Researcher: The target is ribosomal protein S12 from Giardia.

Target sequence: MADTTRENFLKETFKRIHNMDGLVTGHRQVFKYLERKRAKICFLASDCEEKQYADIVECLCKEYKVHLCKKFTRRTLGELTGQVRCLADSDKIIKVVPASACVIHNFVGMSSGDVDSFLTKLDEQ

Starting minibinder: MSVDEVIEELIRRDPNDLDKAVEVLFKTLEARGYSKAAILKIRIKLVDLWLLDKQRRRRLGLNQ

Backbone model:
């Protein structure tokens, strides 16, 4: 069951981070940030189609002690990271480009309390 | 044969079976005495390039 308050908080926080250029999507960028130890938290889609990619992401997160969240589908990650197309003159989403993974590498503009709240809400349920 | 040439060959030979490509890569590099850390780095390169090739094939309609 989705908590509307929790979902809204997570969506707004992702939007803030994205607007501050604090996240990357795509297999190449995720590998790059993980390998260079630039990742603060990594998201791996629960329905990632590429097992070999997922295994490497999990291995790198374990080795570098990066928090790994696997709670979101590819569609949800696409929506959260702004990979959407909307109908002209409206906010109606007509297409989502799925994301298999993303990395948050910078919480610019967020206090340590805001970051703690985000991580707490992310790990609920 | 260089590591890059091995990767290219594996992508060309097994474009629809990444698990097999990774298995062959691992066996080849172990036989050559590569460390686990080196094998991981090269495996990352293989998977990255394989996914890029898959995306290119989809864009061009060459999906097999």
């Amino acid at each position: 069951m989705a908590d509307t308050t929790r979902e809204n908080f997570l969506k707004e926080t992702f939007k803030r981070i994205h607007n501050m250029d604090g996240l990357v999507t795509g297999h190449r960028q995720v590998f790059k940030y993980l390998e260079r130890k630039r990742a603060k938290i990594c998201f791996l889609a629960s329905d990632c189609e590429e097992k070999q990619y997922a295994d490497i992401v999990e291995c790198l997160c374990k080795e570098y002690k990066v928090h790994l969240c696997k709670k979101f589908t590819r569609r949800t990650l696409g929506e959260l990271t702004g990979q959407v197309r909307c109908l002209a003159d409206s906010d109606k989403i007509i297409k989502v480009v799925p994301a298999s993974a993303c990395v948050i590498h910078n919480f610019v503009g967020m206090s340590s309390g805001d970051v703690d709240s985000f991580l707490t809400k992310l790990d609920e349920q | 044969m260089s590591v890059d040439e091995v990767i290219e060959e594996l992508i060309r030979r097994d474009p629809n079976d990444l698990d097999k490509a990774v298995e062959v890569l691992f066996k080849t590099l172990e036989a050559r005495g590569y460390s686990k850390a080196a094998i991981l780095k090269i495996r990352i390169k293989l998977v990255d390039l394989w996914l890029l090739d898959k995306q290119r094939r989809r864009r061009l309609g060459l999906n097999q």

Modeller: Every structure and binding outcome here is predicted, not measured.

Researcher: With p.Ile44Val and p.Asp48Glu, would the binder hold the target more firmly?

Modeller: No, less firmly, by prediction, so both are dropped. Binder Val44 keeps target Phe31, Ile56 and Leu60 but loses Glu35. The longer Glu48 retains the salt bridge to target Arg28 but gives up hydrogen bonding to His27. Either swap could be responsible.

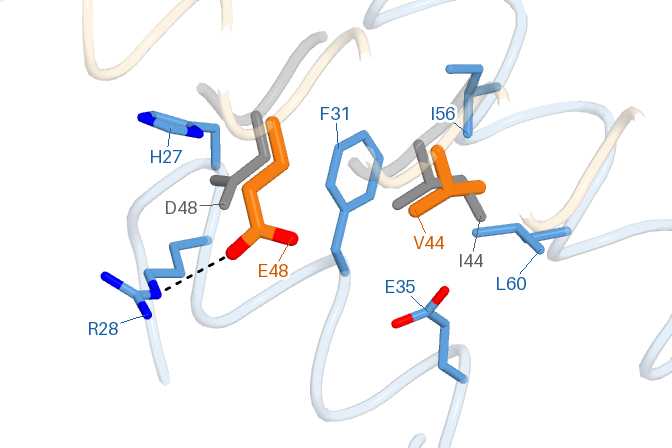
Swaps p.Ile44Val and p.Asp48Glu near target His27, Arg28, Phe31 and Glu35, with old side chains gray, new ones orange and target residues blue. The close-ups each come from a single predicted structure, whose polar contacts are dashed; only those that persist from model to model count as bonds in the text.

Researcher: What would you anticipate from p.Asp48Thr with p.Leu52Asp?

Modeller: A predicted improvement, making this the best design so far. Binder Thr48 keeps the backbone hydrogen bond to target His27 but loses aspartate's side-chain bonds. Where leucine only grazed the target, Asp52 now hydrogen-bonds to its His27 and forms a salt bridge with Arg28. The acid may be better placed there.

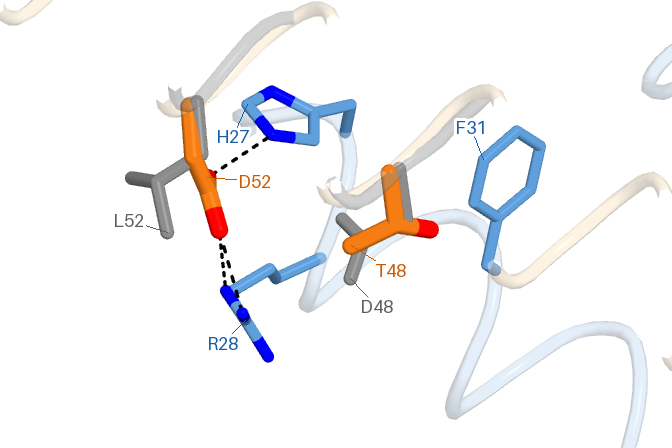
Swaps p.Asp48Thr and p.Leu52Asp beside target His27, Arg28 and Phe31.

Researcher: Do p.Val22Trp and p.Ile44Tyr improve complementarity?

Modeller: No, predicted binding worsens sharply. Binder Trp22 hardly reaches target Gln52, which valine rested against, and Tyr44 loses target Glu35 and Leu60. Binder Val47 and Thr48 lose contacts too, suggesting that one or both rings fit poorly.

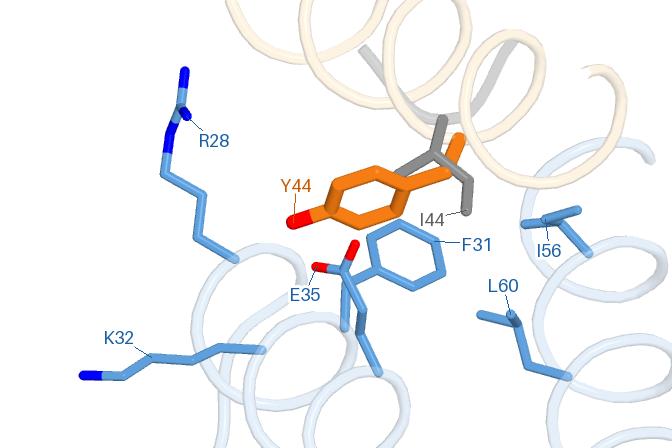
Swap p.Ile44Tyr among target Phe31, Glu35, Ile56 and Leu60.

Researcher: Would p.Arg43Ser with p.Gln55Met be a gain or a loss?

Modeller: A predicted loss. Binder Arg43 hydrogen-bonds to target Gln52 and lies against Ile56, whereas serine only brushes Ile56. Binder position 55 skims target His27 either way. This step cannot separate their effects.

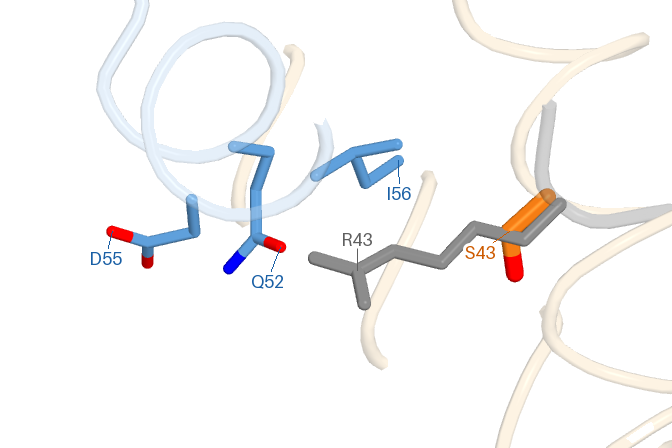
Swap p.Arg43Ser near target Gln52, Asp55 and Ile56.

Researcher: Evaluate p.Asp19Ser with p.Leu49Phe: better, worse or equivalent?

Modeller: A worse binder, as modelled. Binder Ser19 loses aspartate's hydrogen bond to target Gln52, while position 49 stays at the fringe of target Arg28. Binder Thr48 also loses its backbone bond to target His27. The missing hydrogen bonds may explain the decline.

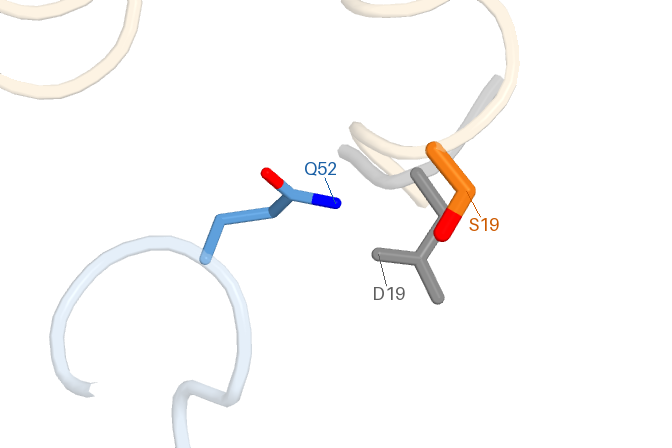
Swap p.Asp19Ser beside target Gln52.

Researcher: Would p.Leu18Gly give a firmer hold?

Modeller: No, a far weaker one is predicted. Binder Leu18 rests against target Gln52; glycine makes no lasting contact, and binder Arg43 also loses its bond to that glutamine. Removing the side chain probably costs packing, and flexible glycine may loosen the binder's second helix.

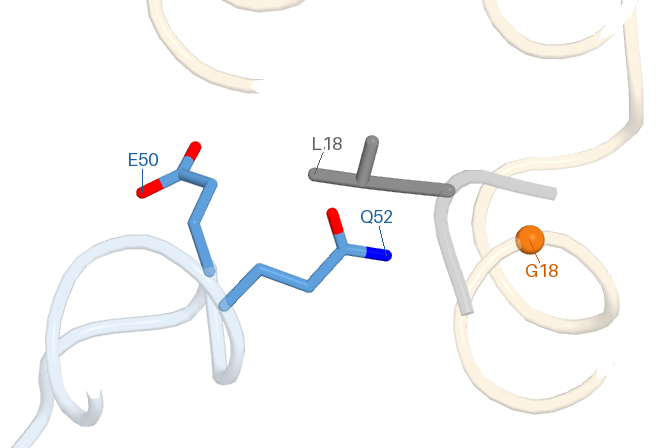
Swap p.Leu18Gly near target Glu50 and Gln52.

Researcher: What do you expect from p.Val22Ala with p.Leu51Ile?

Modeller: A decline in computed binding. The small Ala22 no longer reaches target Gln52. Binder Ile51, branching nearer the backbone than leucine, keeps target His27 and Tyr53 but loses Glu50. Thinner packing at either site could matter.

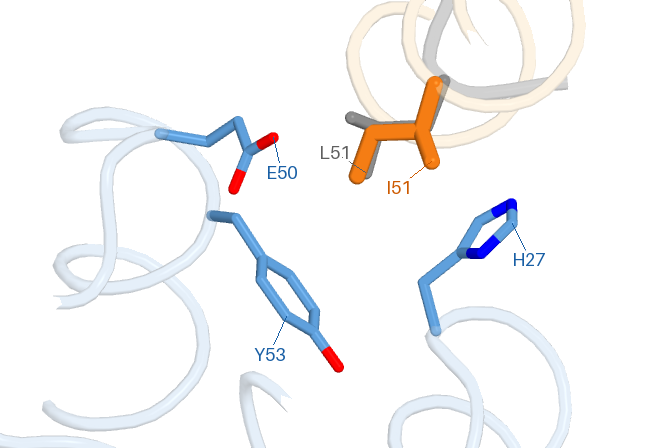
Swap p.Leu51Ile among target His27, Glu50 and Tyr53.

Researcher: Does p.Lys54Arg improve the fit?

Modeller: No, predicted binding is about unchanged, so lysine stays. Both positive side chains form a salt bridge with target Glu50, which probably explains the tie. Arginine also leans on that glutamate as binder Leu51 leaves it, and binder Arg58 pairs with target Glu49.

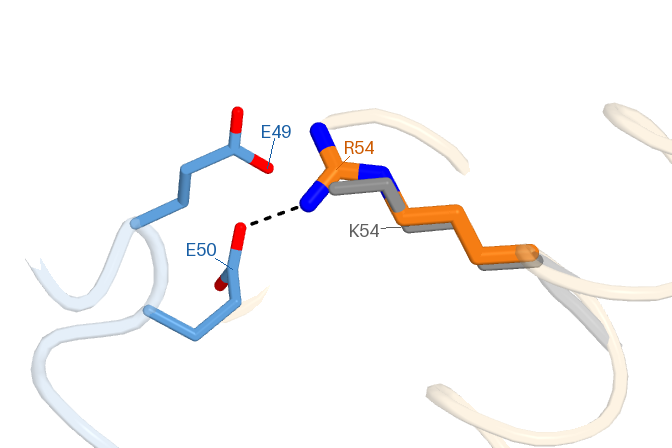
Swap p.Lys54Arg beside target Glu49 and Glu50.

Researcher: Is p.Ile44Val with p.Leu49Met a gain or a loss?

Modeller: A large predicted loss. Binder Val44 again loses target Glu35, Met49 gives up leucine's faint touch on target Arg28, and binder Thr48 picks up target Phe31. These modest changes don't explain so large a drop.

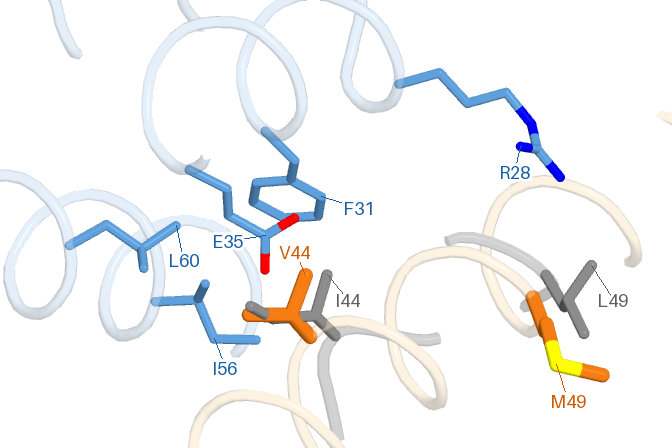
Swaps p.Ile44Val and p.Leu49Met near target Arg28, Phe31 and Glu35.

Researcher: Is the binder better, worse or equivalent with p.Leu40Phe?

Modeller: Better, by prediction, and it becomes the best design so far. Leucine only grazes target Cys59 and Leu60, while phenylalanine settles against both and Ile56. The larger ring appears to cover this hydrophobic patch more fully. Binder Arg58 also gains a salt bridge to target Glu49.

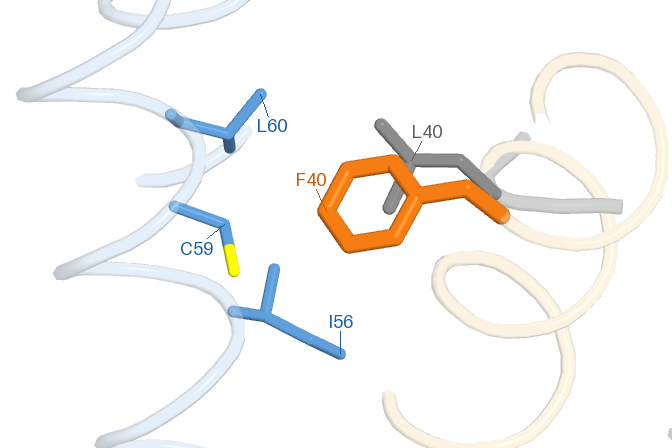
Swap p.Leu40Phe beside target Ile56, Cys59 and Leu60.

Researcher: With p.Asp14Tyr and p.Arg43Asn, would the binder hold more firmly?

Modeller: Yes, more firmly in the prediction, and both carry forward. Binder position 14, in a loop, has no stable target contact either way. Asn43 gives up arginine's hydrogen bond to target Gln52 and salt bridge to Asp55, and only skims Ile56. Binder Leu18 gains target Glu50, but the contacts don't really explain the improvement.

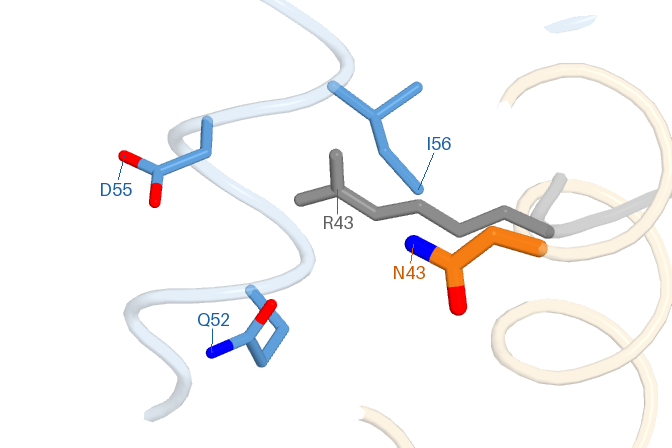
Swap p.Arg43Asn near target Gln52, Asp55 and Ile56.

Researcher: What outcome would you anticipate for p.Phe40Ser with p.Asp52Ser?

Modeller: A steep predicted decline. Small, polar Ser40 leaves target Ile56, Cys59 and Leu60. Binder Ser52 still hydrogen-bonds to target His27 but has no charge to pair with Arg28. The contacts of binder Leu18 with target Glu50 and binder Arg58 with target Glu49 also disappear. Both swaps plausibly contribute.

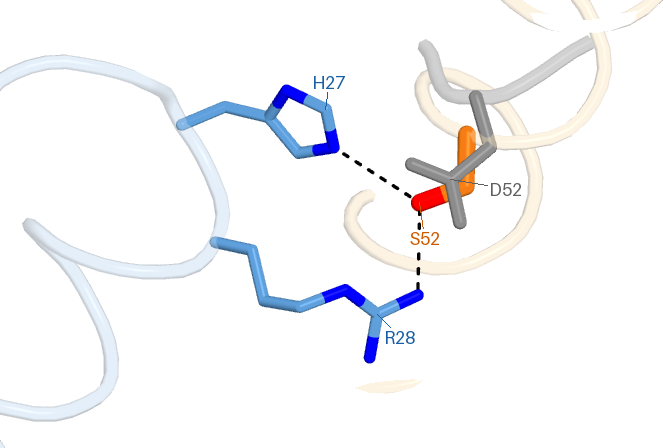
Swap p.Asp52Ser beside target His27 and Arg28.

Researcher: Do p.Leu18Lys and p.Thr48Asn make the surfaces more complementary?

Modeller: No, modelled binding is far worse. Beforehand, binder Leu18 lies against target Glu50 and Gln52, and binder Thr48 against target His27 and Arg28. The variant cannot be placed reliably on the target, so its contacts are unknown.

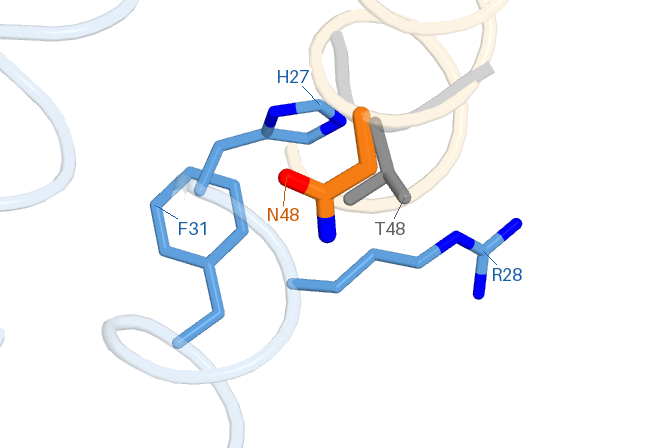
Swap p.Thr48Asn, overlaid on the earlier design's pose, near target His27, Arg28 and Phe31.

Researcher: Would p.Asp52Trp be a gain or a loss?

Modeller: A large loss, as computed. Tryptophan forfeits the hydrogen bond to target His27 and the salt bridge to Arg28, finding no lasting contact instead. Binder Thr48 also lets go of His27. This single swap suggests that a small acid suits the site far better than a bulky ring.

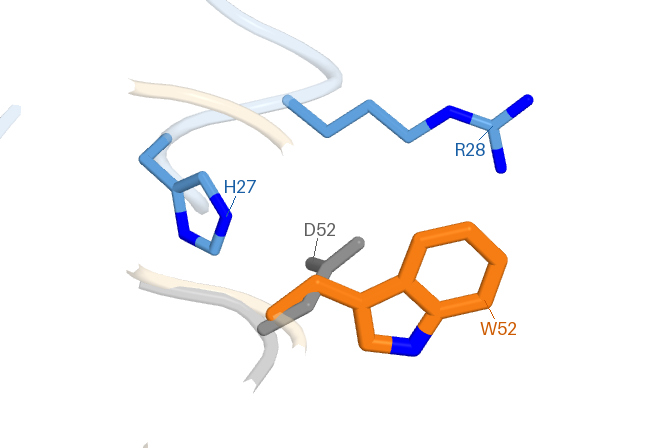
Swap p.Asp52Trp beside target His27 and Arg28.

Researcher: How does p.Val22Met with p.Leu51Phe rate: better, worse or equivalent?

Modeller: A far worse binder is predicted. Binder Val22 had rested on target Gln52, and binder Leu51 on target His27 and Tyr53. Larger side chains may crowd these sites, but no trustworthy bound arrangement emerges to check that.

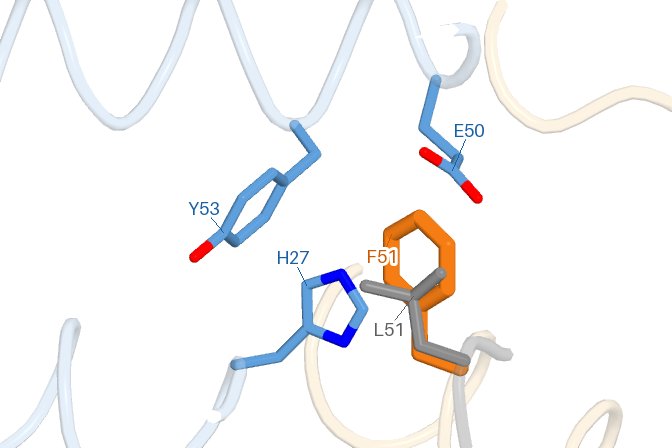
Swap p.Leu51Phe near target His27, Glu50 and Tyr53.

Researcher: Would p.Ile44Val alone tighten the hold?

Modeller: No, the predicted hold is about as firm, so isoleucine stays. Valine keeps target Phe31 and Ile56 while losing Glu35 and Leu60, contacts that seem dispensable here. That points toward the partner swaps in the earlier valine steps, although the surrounding design differed.

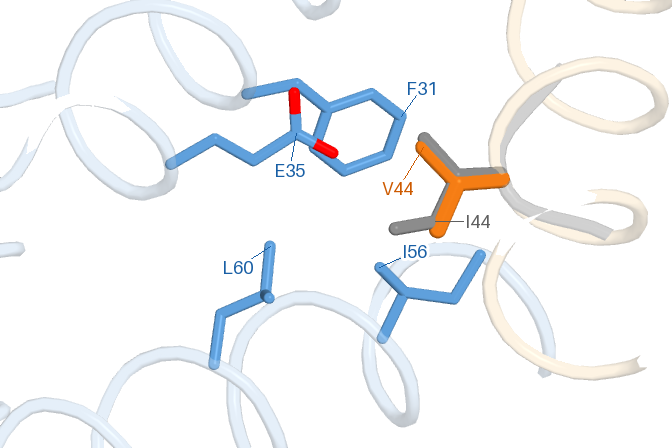
Swap p.Ile44Val among target Phe31, Glu35, Ile56 and Leu60.

Researcher: Which design is best overall?

Modeller: The one carrying p.Asp14Tyr, p.Leu40Phe, p.Arg43Asn, p.Asp48Thr and p.Leu52Asp. It is predicted to bind far better than the start, with a confidently modelled interface.

Final sequence: MSVDEVIEELIRRYPNDLDKAVEVLFKTLEARGYSKAAIFKINIKLVTLWLDDKQRRRRLGLNQ

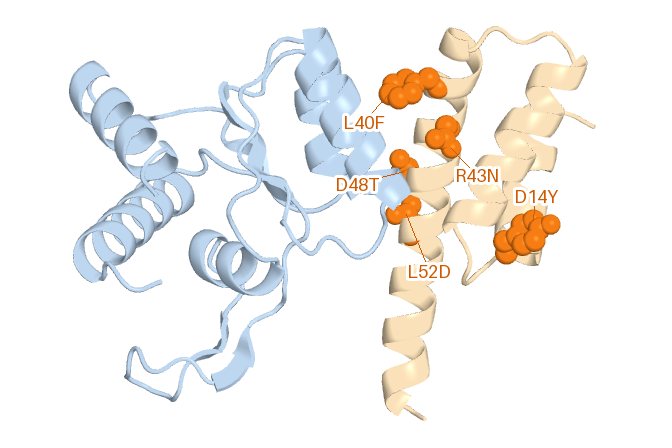
The final complex, with the target pale blue, the binder pale orange and side chains that differ from the start as orange spheres.

Researcher: What does this target want from a binder?

Modeller: The predictions favor a hydrophobic face on the binder's third helix. That means phenylalanine at 40 for target Ile56, Cys59 and Leu60, and isoleucine or valine at 44 for target Phe31 and Ile56. Binder Val47 and Leu51 extend this face to target Tyr53.

They also favor polar partners for target His27 and Arg28, with binder Thr48 and Asp52 the best pairing tried. Around target Gln52, they favor keeping the binder's Leu18 and Val22 for packing and Asp19 for hydrogen bonding. Binder Trp50 meets target Glu50 and binder Arg58 pairs with target Glu49, though neither position is varied.

The clearest things to avoid in the binder are glycine at 18 and tryptophan at 52. Serine at 40 or 52, tyrosine at 44, lysine at 18 and bulkier residues at 22 or 51 also appear in designs predicted to be far worse, but only in paired swaps, so their individual costs remain uncertain.